# Minibinder mutations against a Nocardiaceae cold shock domain protein

The target was a cold shock domain-containing protein from Nocardiaceae.

Target sequence: MTVGVVRSWYGEEGWGVIDSAETPGGCWVHFSHLWAGAMPKAAPGQSLAVRTSGTRQLRVGETVDFDWEAVTQDGFAFRATDVRPDGEPPRWEIVESTGGYASFVDINFDESQ

Starting binder: SNYPFPEEFQEELKEEIKEEFKKDPIIPVVLVDKNGEVIIVVLDLKEETVDIFINPGVSDELIDLAELVLELFEKIIIEARQ

Modelled complex:
Amino acid sequence: MTVGVVRSWYGEEGWGVIDSAETPGGCWVHFSHLWAGAMPKAAPGQSLAVRTSGTRQLRVGETVDFDWEAVTQDGFAFRATDVRPDGEPPRWEIVESTGGYASFVDINFDESQ
Amino acid sequence: SNYPFPEEFQEELKEEIKEEFKKDPIIPVVLVDKNGEVIIVVLDLKEETVDIFINPGVSDELIDLAELVLELFEKIIIEARQ
């Protein structure tokens, strides 16, 4: 992976630009290529409730590790394929509560089944 | 684990979720594997939050599907901000 610094992030559109010496002119990055961390797994014999909020994004000036390819995207000569914030922990918040399960009881009307 | 969900399936699922948001800003997506184990993904478009309730022993394929639902929801959030 290459080390870079986030130049810009356009959160309304879900993309940004990373600067590095290996990607002169800037490297285009889409939110879907940001490492999200593995979804937590329940302990054996137990259920798990977790929460996340917002959308994946980078902060301007943040240091990242990233892989890239030499493919033109929106006027940039480089496109990121995998981006990891340096030392950033996963954003999963564990919510283990029977009170939270009141929401489960209200979910009987799912149409996707 | 990696999963091959066809792009057509992903687009159809995304549109179905968008249709449900027309009825209620908070919708549940119930995912069930072949063994009857469940993941419930509660999408809240107003607060932009996701609560995920995971039974023990769910398959990797069901976890992959839940992760797809999360990514589709992120796309829906970004579209709604436009």

All structures and binding effects described here were computed, and none was checked by experiment.

## Helix 2 and strand 3

The first design, p.Glu74Asp in binder helix 2, was predicted to be harmful. Glu74 had rested against target Phe31, Thr55 and Arg56, forming a salt bridge with Arg56 and a hydrogen bond to its backbone. The variant could not be placed reliably on the target. Aspartate keeps the charge, so its shorter reach was the likely problem.

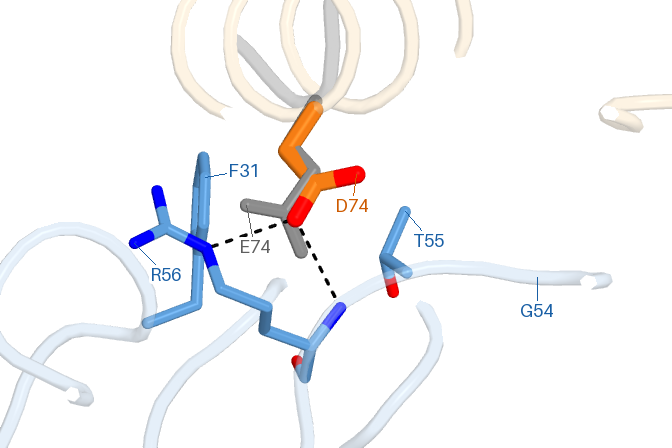
Binder p.Glu74Asp, with the old side chain in gray, the new one in orange, and target Phe31, Thr55 and Arg56 in blue. Each close-up shows one of several predicted models, with close polar atoms joined by dashes; the description keeps to bonds found in a majority of the models.

With p.Asp51Ala/p.Arg81Asn, predicted affinity fell sharply. In the parent, still the starting binder, Asp51 on strand 3 formed a salt bridge with target Arg51, and Arg81 on helix 2 hydrogen-bonded to the backbone of target Gly11. No trustworthy pose emerged for the variant, and either mutation could have been responsible.

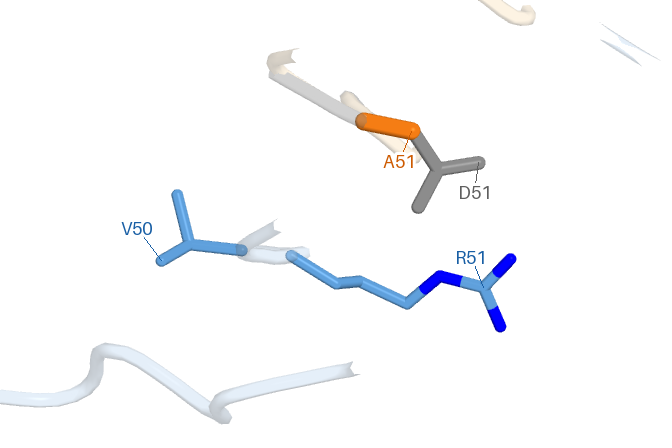
Binder p.Asp51Ala, overlaid on the parent's pose beside target Val50 and Arg51.

The helix 2 mutation p.Lys75Tyr made predicted binding much stronger. Lys75 had contacted target Phe31, whereas tyrosine reached both His30 and Phe31, and the binder shifted its position. A broad ring plausibly suited this aromatic patch better than a flexible, charged chain. This design became the parent.

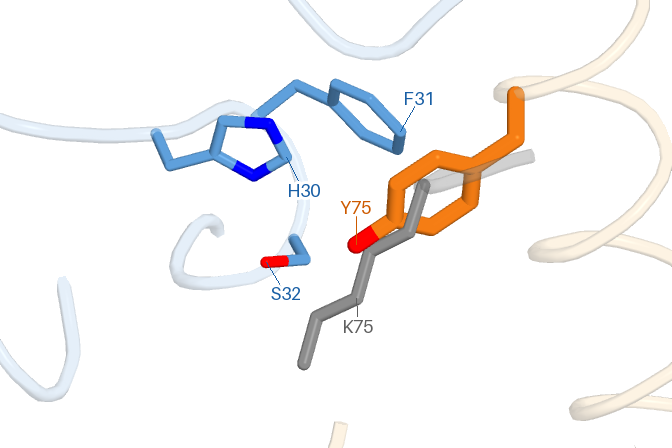
Binder p.Lys75Tyr with target His30, Phe31 and Ser32.

In the same helix, p.Glu67Leu was predicted to be harmless but no help, and was not kept. Glutamate had only grazed target Met39, while leucine lay against Met39 and Trp92. Binder Leu70 gained contact with target Thr52, but binder Ile54 and Ile63 lost target Leu48 and Met39, respectively, so gains and losses may have canceled.

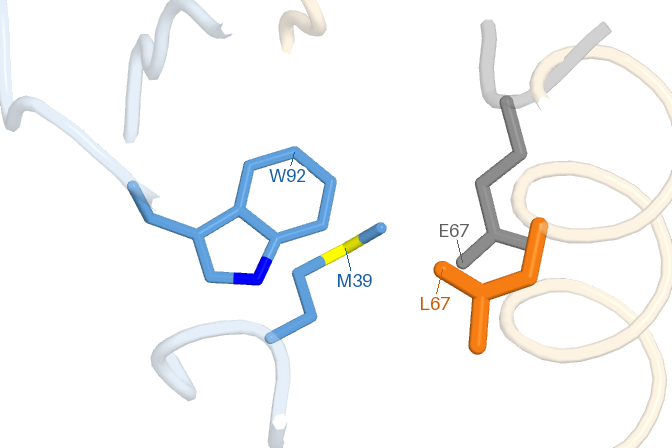
Binder p.Glu67Leu with target Met39 and Trp92.

## The target's aromatic patch and C-terminal segment

The pair p.Ile17Ser/p.Tyr75Leu was computed to be unfavorable. Position 17, in helix 1, gave up only a marginal contact with target Val105. Leu75 retained target Phe31 but lost His30, suggesting that hydrophobicity alone could not replace the ring, although the serine may have contributed.

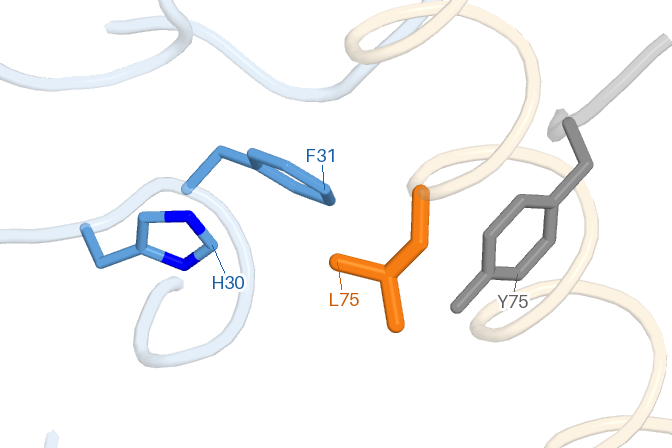
Binder p.Tyr75Leu near target His30 and Phe31, with the parent overlaid on the new pose.

Predicted binding for p.Val30Ile/p.Tyr75Glu was much weaker. Val30, on strand 1, had touched target Phe104 and made backbone hydrogen bonds with Val105 and Ile107, whereas Ile30 held no consistent contact. Glu75 kept only target Phe31, and the pose moved. With both sites disturbed, the cause could not be assigned from this design.

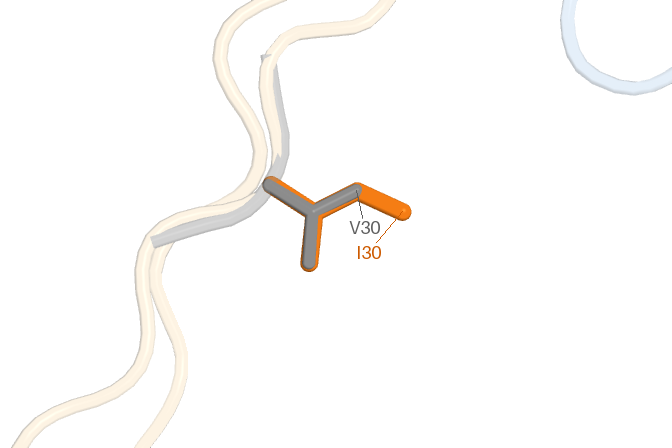
Binder p.Val30Ile, with the parent overlaid on the new pose and no target residue near enough to draw.

Combining p.Glu20Trp/p.Ile63Val left predicted affinity about level, so the parent stayed. In helix 1, Glu20 had leaned on target Val105, while tryptophan found no lasting partner. In helix 2, the smaller Val63 still reached target Met39. The Val105 contact appeared dispensable.

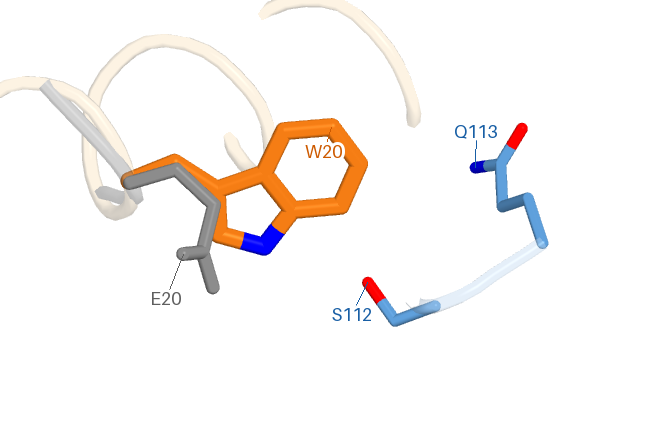
Binder p.Glu20Trp near target Ser112 and Gln113, with the parent overlaid on the new pose.

The design p.Pro28Phe/p.Arg81Glu was predicted to impair binding. On strand 1, Phe28 added contact with target Gly100 and a backbone hydrogen bond with Ser103. Glu81, however, only skimmed target Gly11 and Glu12, where arginine had donated a hydrogen bond and made close contact. A negative charge beside target Glu12 and Glu13 may have been repulsive, though its effect was not isolated.

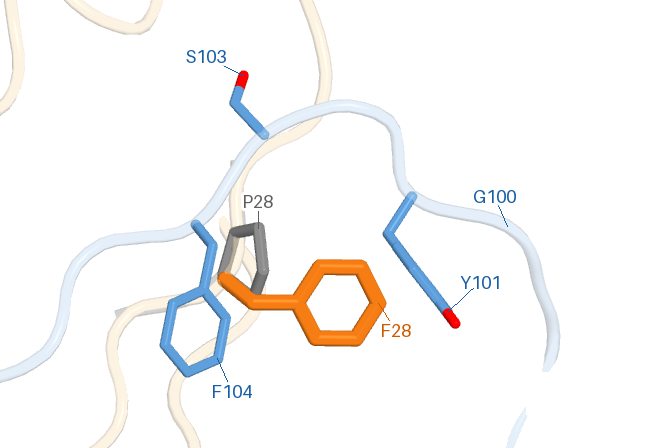
Binder p.Pro28Phe with target Gly100, Tyr101, Ser103 and Phe104.

## Strand 3 and the rim of the interface

For p.Lys34Gly/p.Ile54Glu, predicted affinity fell steeply. Loop position 34 lost its backbone hydrogen bond with target Phe109. On strand 3, Glu54 stayed paired with target Leu48 but exchanged Met39 packing for a hydrogen bond to the Ala42 backbone. Binder Glu71 also lost its salt bridge with target Arg56. Placing a charge among nonpolar residues was a plausible cost, as was loosening the loop.

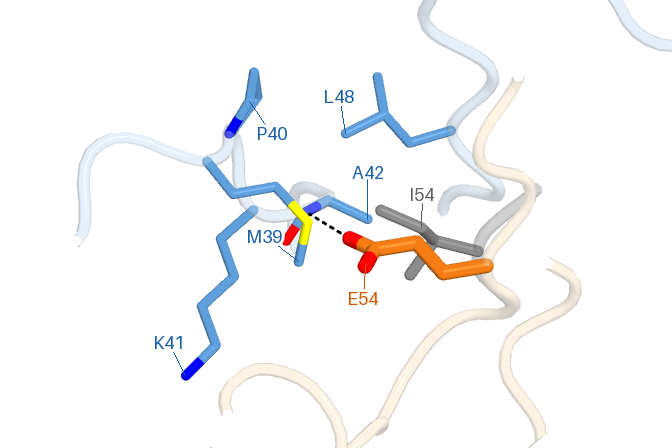
Binder p.Ile54Glu with target Met39, Ala42 and Leu48.

In helix 1, p.Leu13Tyr was computed to be neutral and was left behind. Tyrosine preserved leucine's contact with target Ile107 and added Phe109, so more contact with this segment brought no evident benefit.

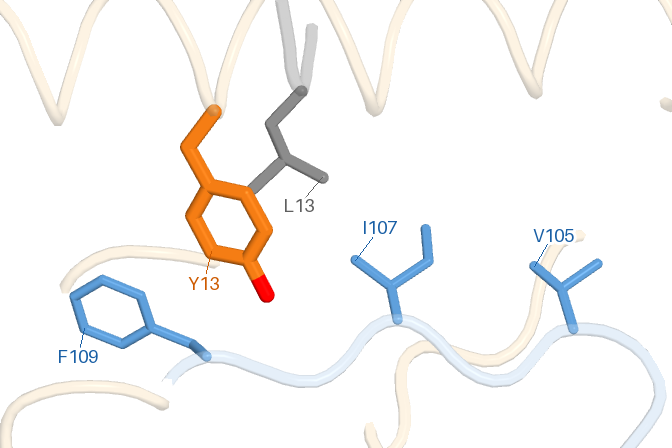
Binder p.Leu13Tyr with target Val105, Ile107 and Phe109.

Next, p.Asp24His/p.Arg81Asn was predicted to be harmless, without displacing the parent. Loop position 24 lost faint contacts with target Ala102 and Ser103. Asn81 lost the bond to target Gly11 and merely brushed Glu12, while binder Glu67 gained interactions with target Met39. This tolerance of Asn81 pointed to p.Asp51Ala as the costly half of the earlier pair, although the parents differed.

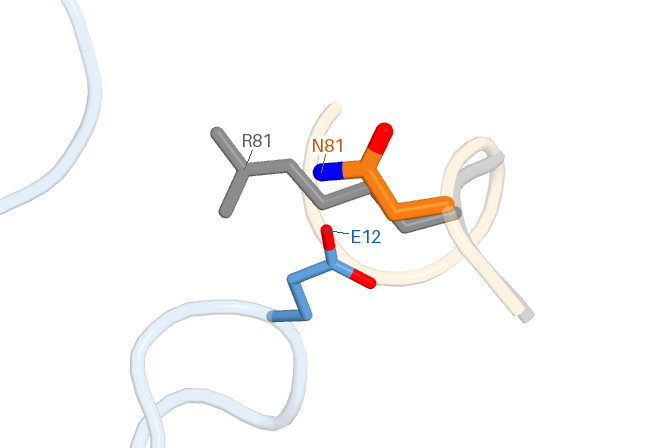
Binder p.Arg81Asn near target Glu12, with the parent overlaid on the new pose.

With p.Val50Ala/p.Pro56Gly, predicted affinity rose. On strand 3, Ala50 gave up side-chain packing against target Thr52 but kept the backbone hydrogen bond. In the following loop, Pro56 had rested on target Gly45, Gln46 and Ser47, whereas glycine formed a backbone hydrogen bond with Gln46. Glycine's flexibility and amide hydrogen, which proline lacks, may have extended the strand pairing. Neither mutation was tried alone, and both joined Tyr75 in the new parent.

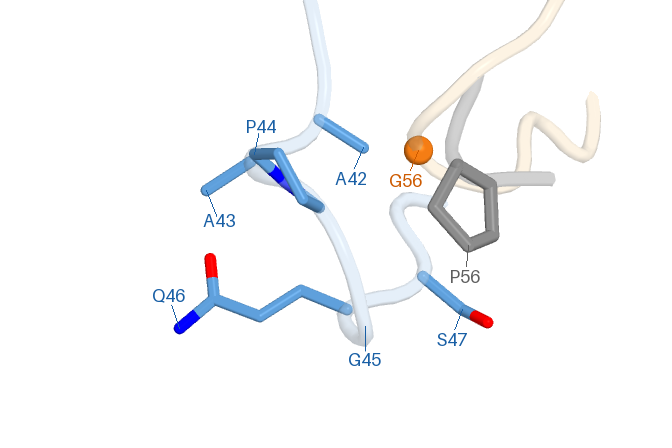
Binder p.Pro56Gly with the target stretch from Ala42 to Ser47.

## The sheet, its loops and the adjoining helix

Adding p.Asn55His/p.Tyr75Glu weakened predicted binding. His55, on strand 3, retained asparagine's hydrogen bond to target Ser47 and added contact with Phe104. Tyr75 had covered target His30, Phe31 and Ser32, but glutamate reached only Phe31, and the binder again shifted. Losing the ring seemed the likelier cause.

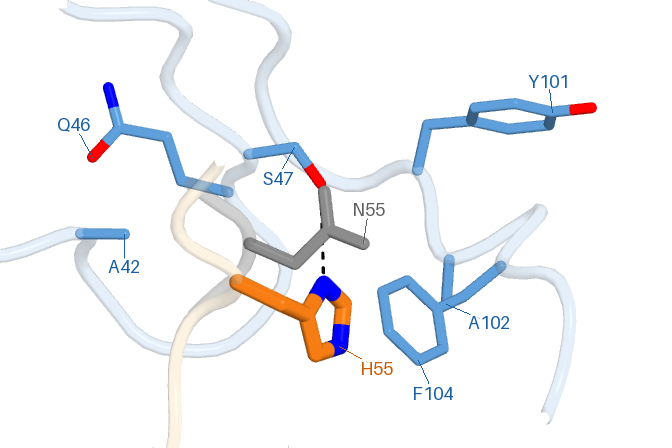
Binder p.Asn55His with target Gln46, Ser47 and Phe104.

The loop mutation p.Pro6Asp made no appreciable difference to predicted binding and was not retained. Neither side chain engaged the target consistently.

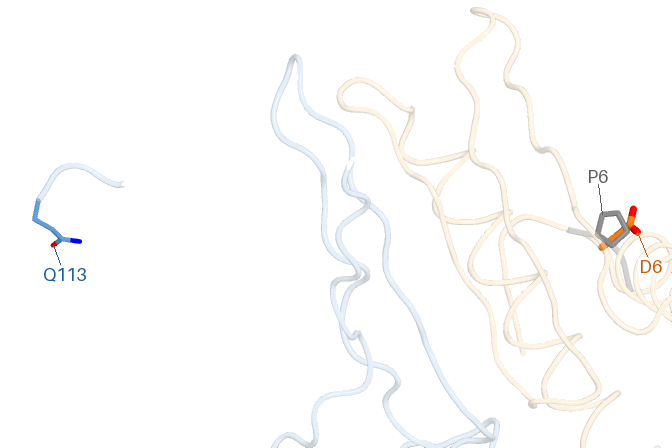
Binder p.Pro6Asp with target Gln113.

Predicted affinity for p.Val30Ile/p.Asn55His was essentially unchanged, and the parent remained. Ile30 again lost the contacts with target Phe104, Val105 and Ile107, while His55 kept the bond to target Ser47. Each had previously accompanied p.Tyr75Glu, so their tolerance here implicated Glu75 in both of those predicted losses.

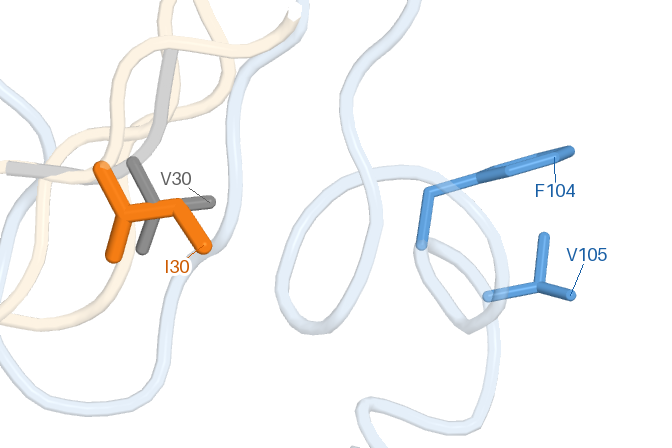
Binder p.Val30Ile with target Phe104 and Val105.

The pair p.Ile54Leu/p.Leu70Val was predicted to improve binding. On strand 3, Leu54 kept its backbone bond with target Leu48 and moved its side-chain contact from Met39 to Leu48. In helix 2, Val70 still met target Trp92. As the pose adjusted, binder Ile52 gained contact with target Met39, binder Ile63 reached target Lys41, and binder Glu67 hydrogen-bonded to the Met39 backbone. The benefit may have come from this joint repacking, and both mutations were carried forward.

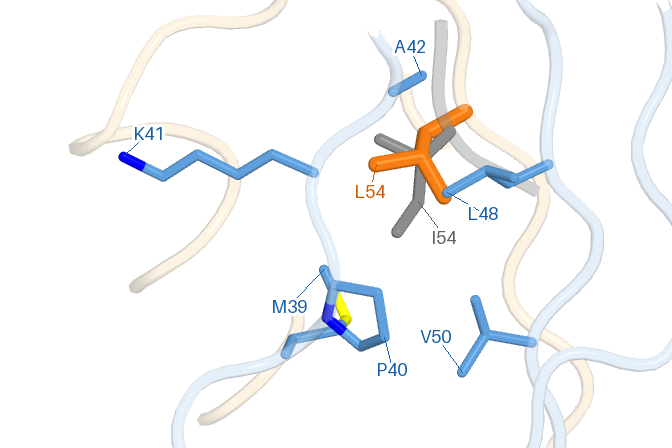
Binder p.Ile54Leu with target Met39, Lys41, Leu48 and Val50.

## The interface as a whole

The best design carried p.Val50Ala/p.Ile54Leu/p.Pro56Gly/p.Leu70Val/p.Lys75Tyr. Its predicted binding was much stronger than the starting binder's, and its interface was modeled with confidence.

Its sequence: SNYPFPEEFQEELKEEIKEEFKKDPIIPVVLVDKNGEVIIVVLDLKEETADIFLNGGVSDELIDLAELVVELFEYIIIEARQ

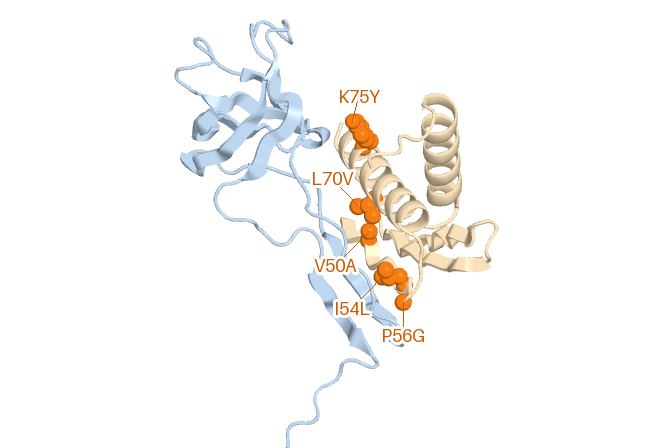
The whole final complex, with the target in pale blue, the binder in pale orange and side chains that differ from the start as orange spheres.

The predictions favored a binder whose strand 3 and following loop paired, backbone to backbone, with the target between Gln46 and Gly54. Along that edge, they favored a small residue at binder position 50 together with glycine at 56, and probably an acid at 51 facing target Arg51. Nonpolar side chains at 52 and 54 suited the surface formed by target Met39, Leu48, Val50 and Trp92.

On helix 2, the clearest preferences were tyrosine at 75, against target His30, Phe31 and Ser32, and the full length of glutamate at 74, reaching target Arg56. A compact nonpolar residue at 70 sufficed against target Trp92 when paired with Leu54.

The predictions argued against shortening binder Glu74 and, less directly because the mutations came in pairs, against replacing Tyr75, removing Asp51 or putting an acid at 54 or 81. They gave little reason to pursue the target's C-terminal segment, which was absent from the final interface.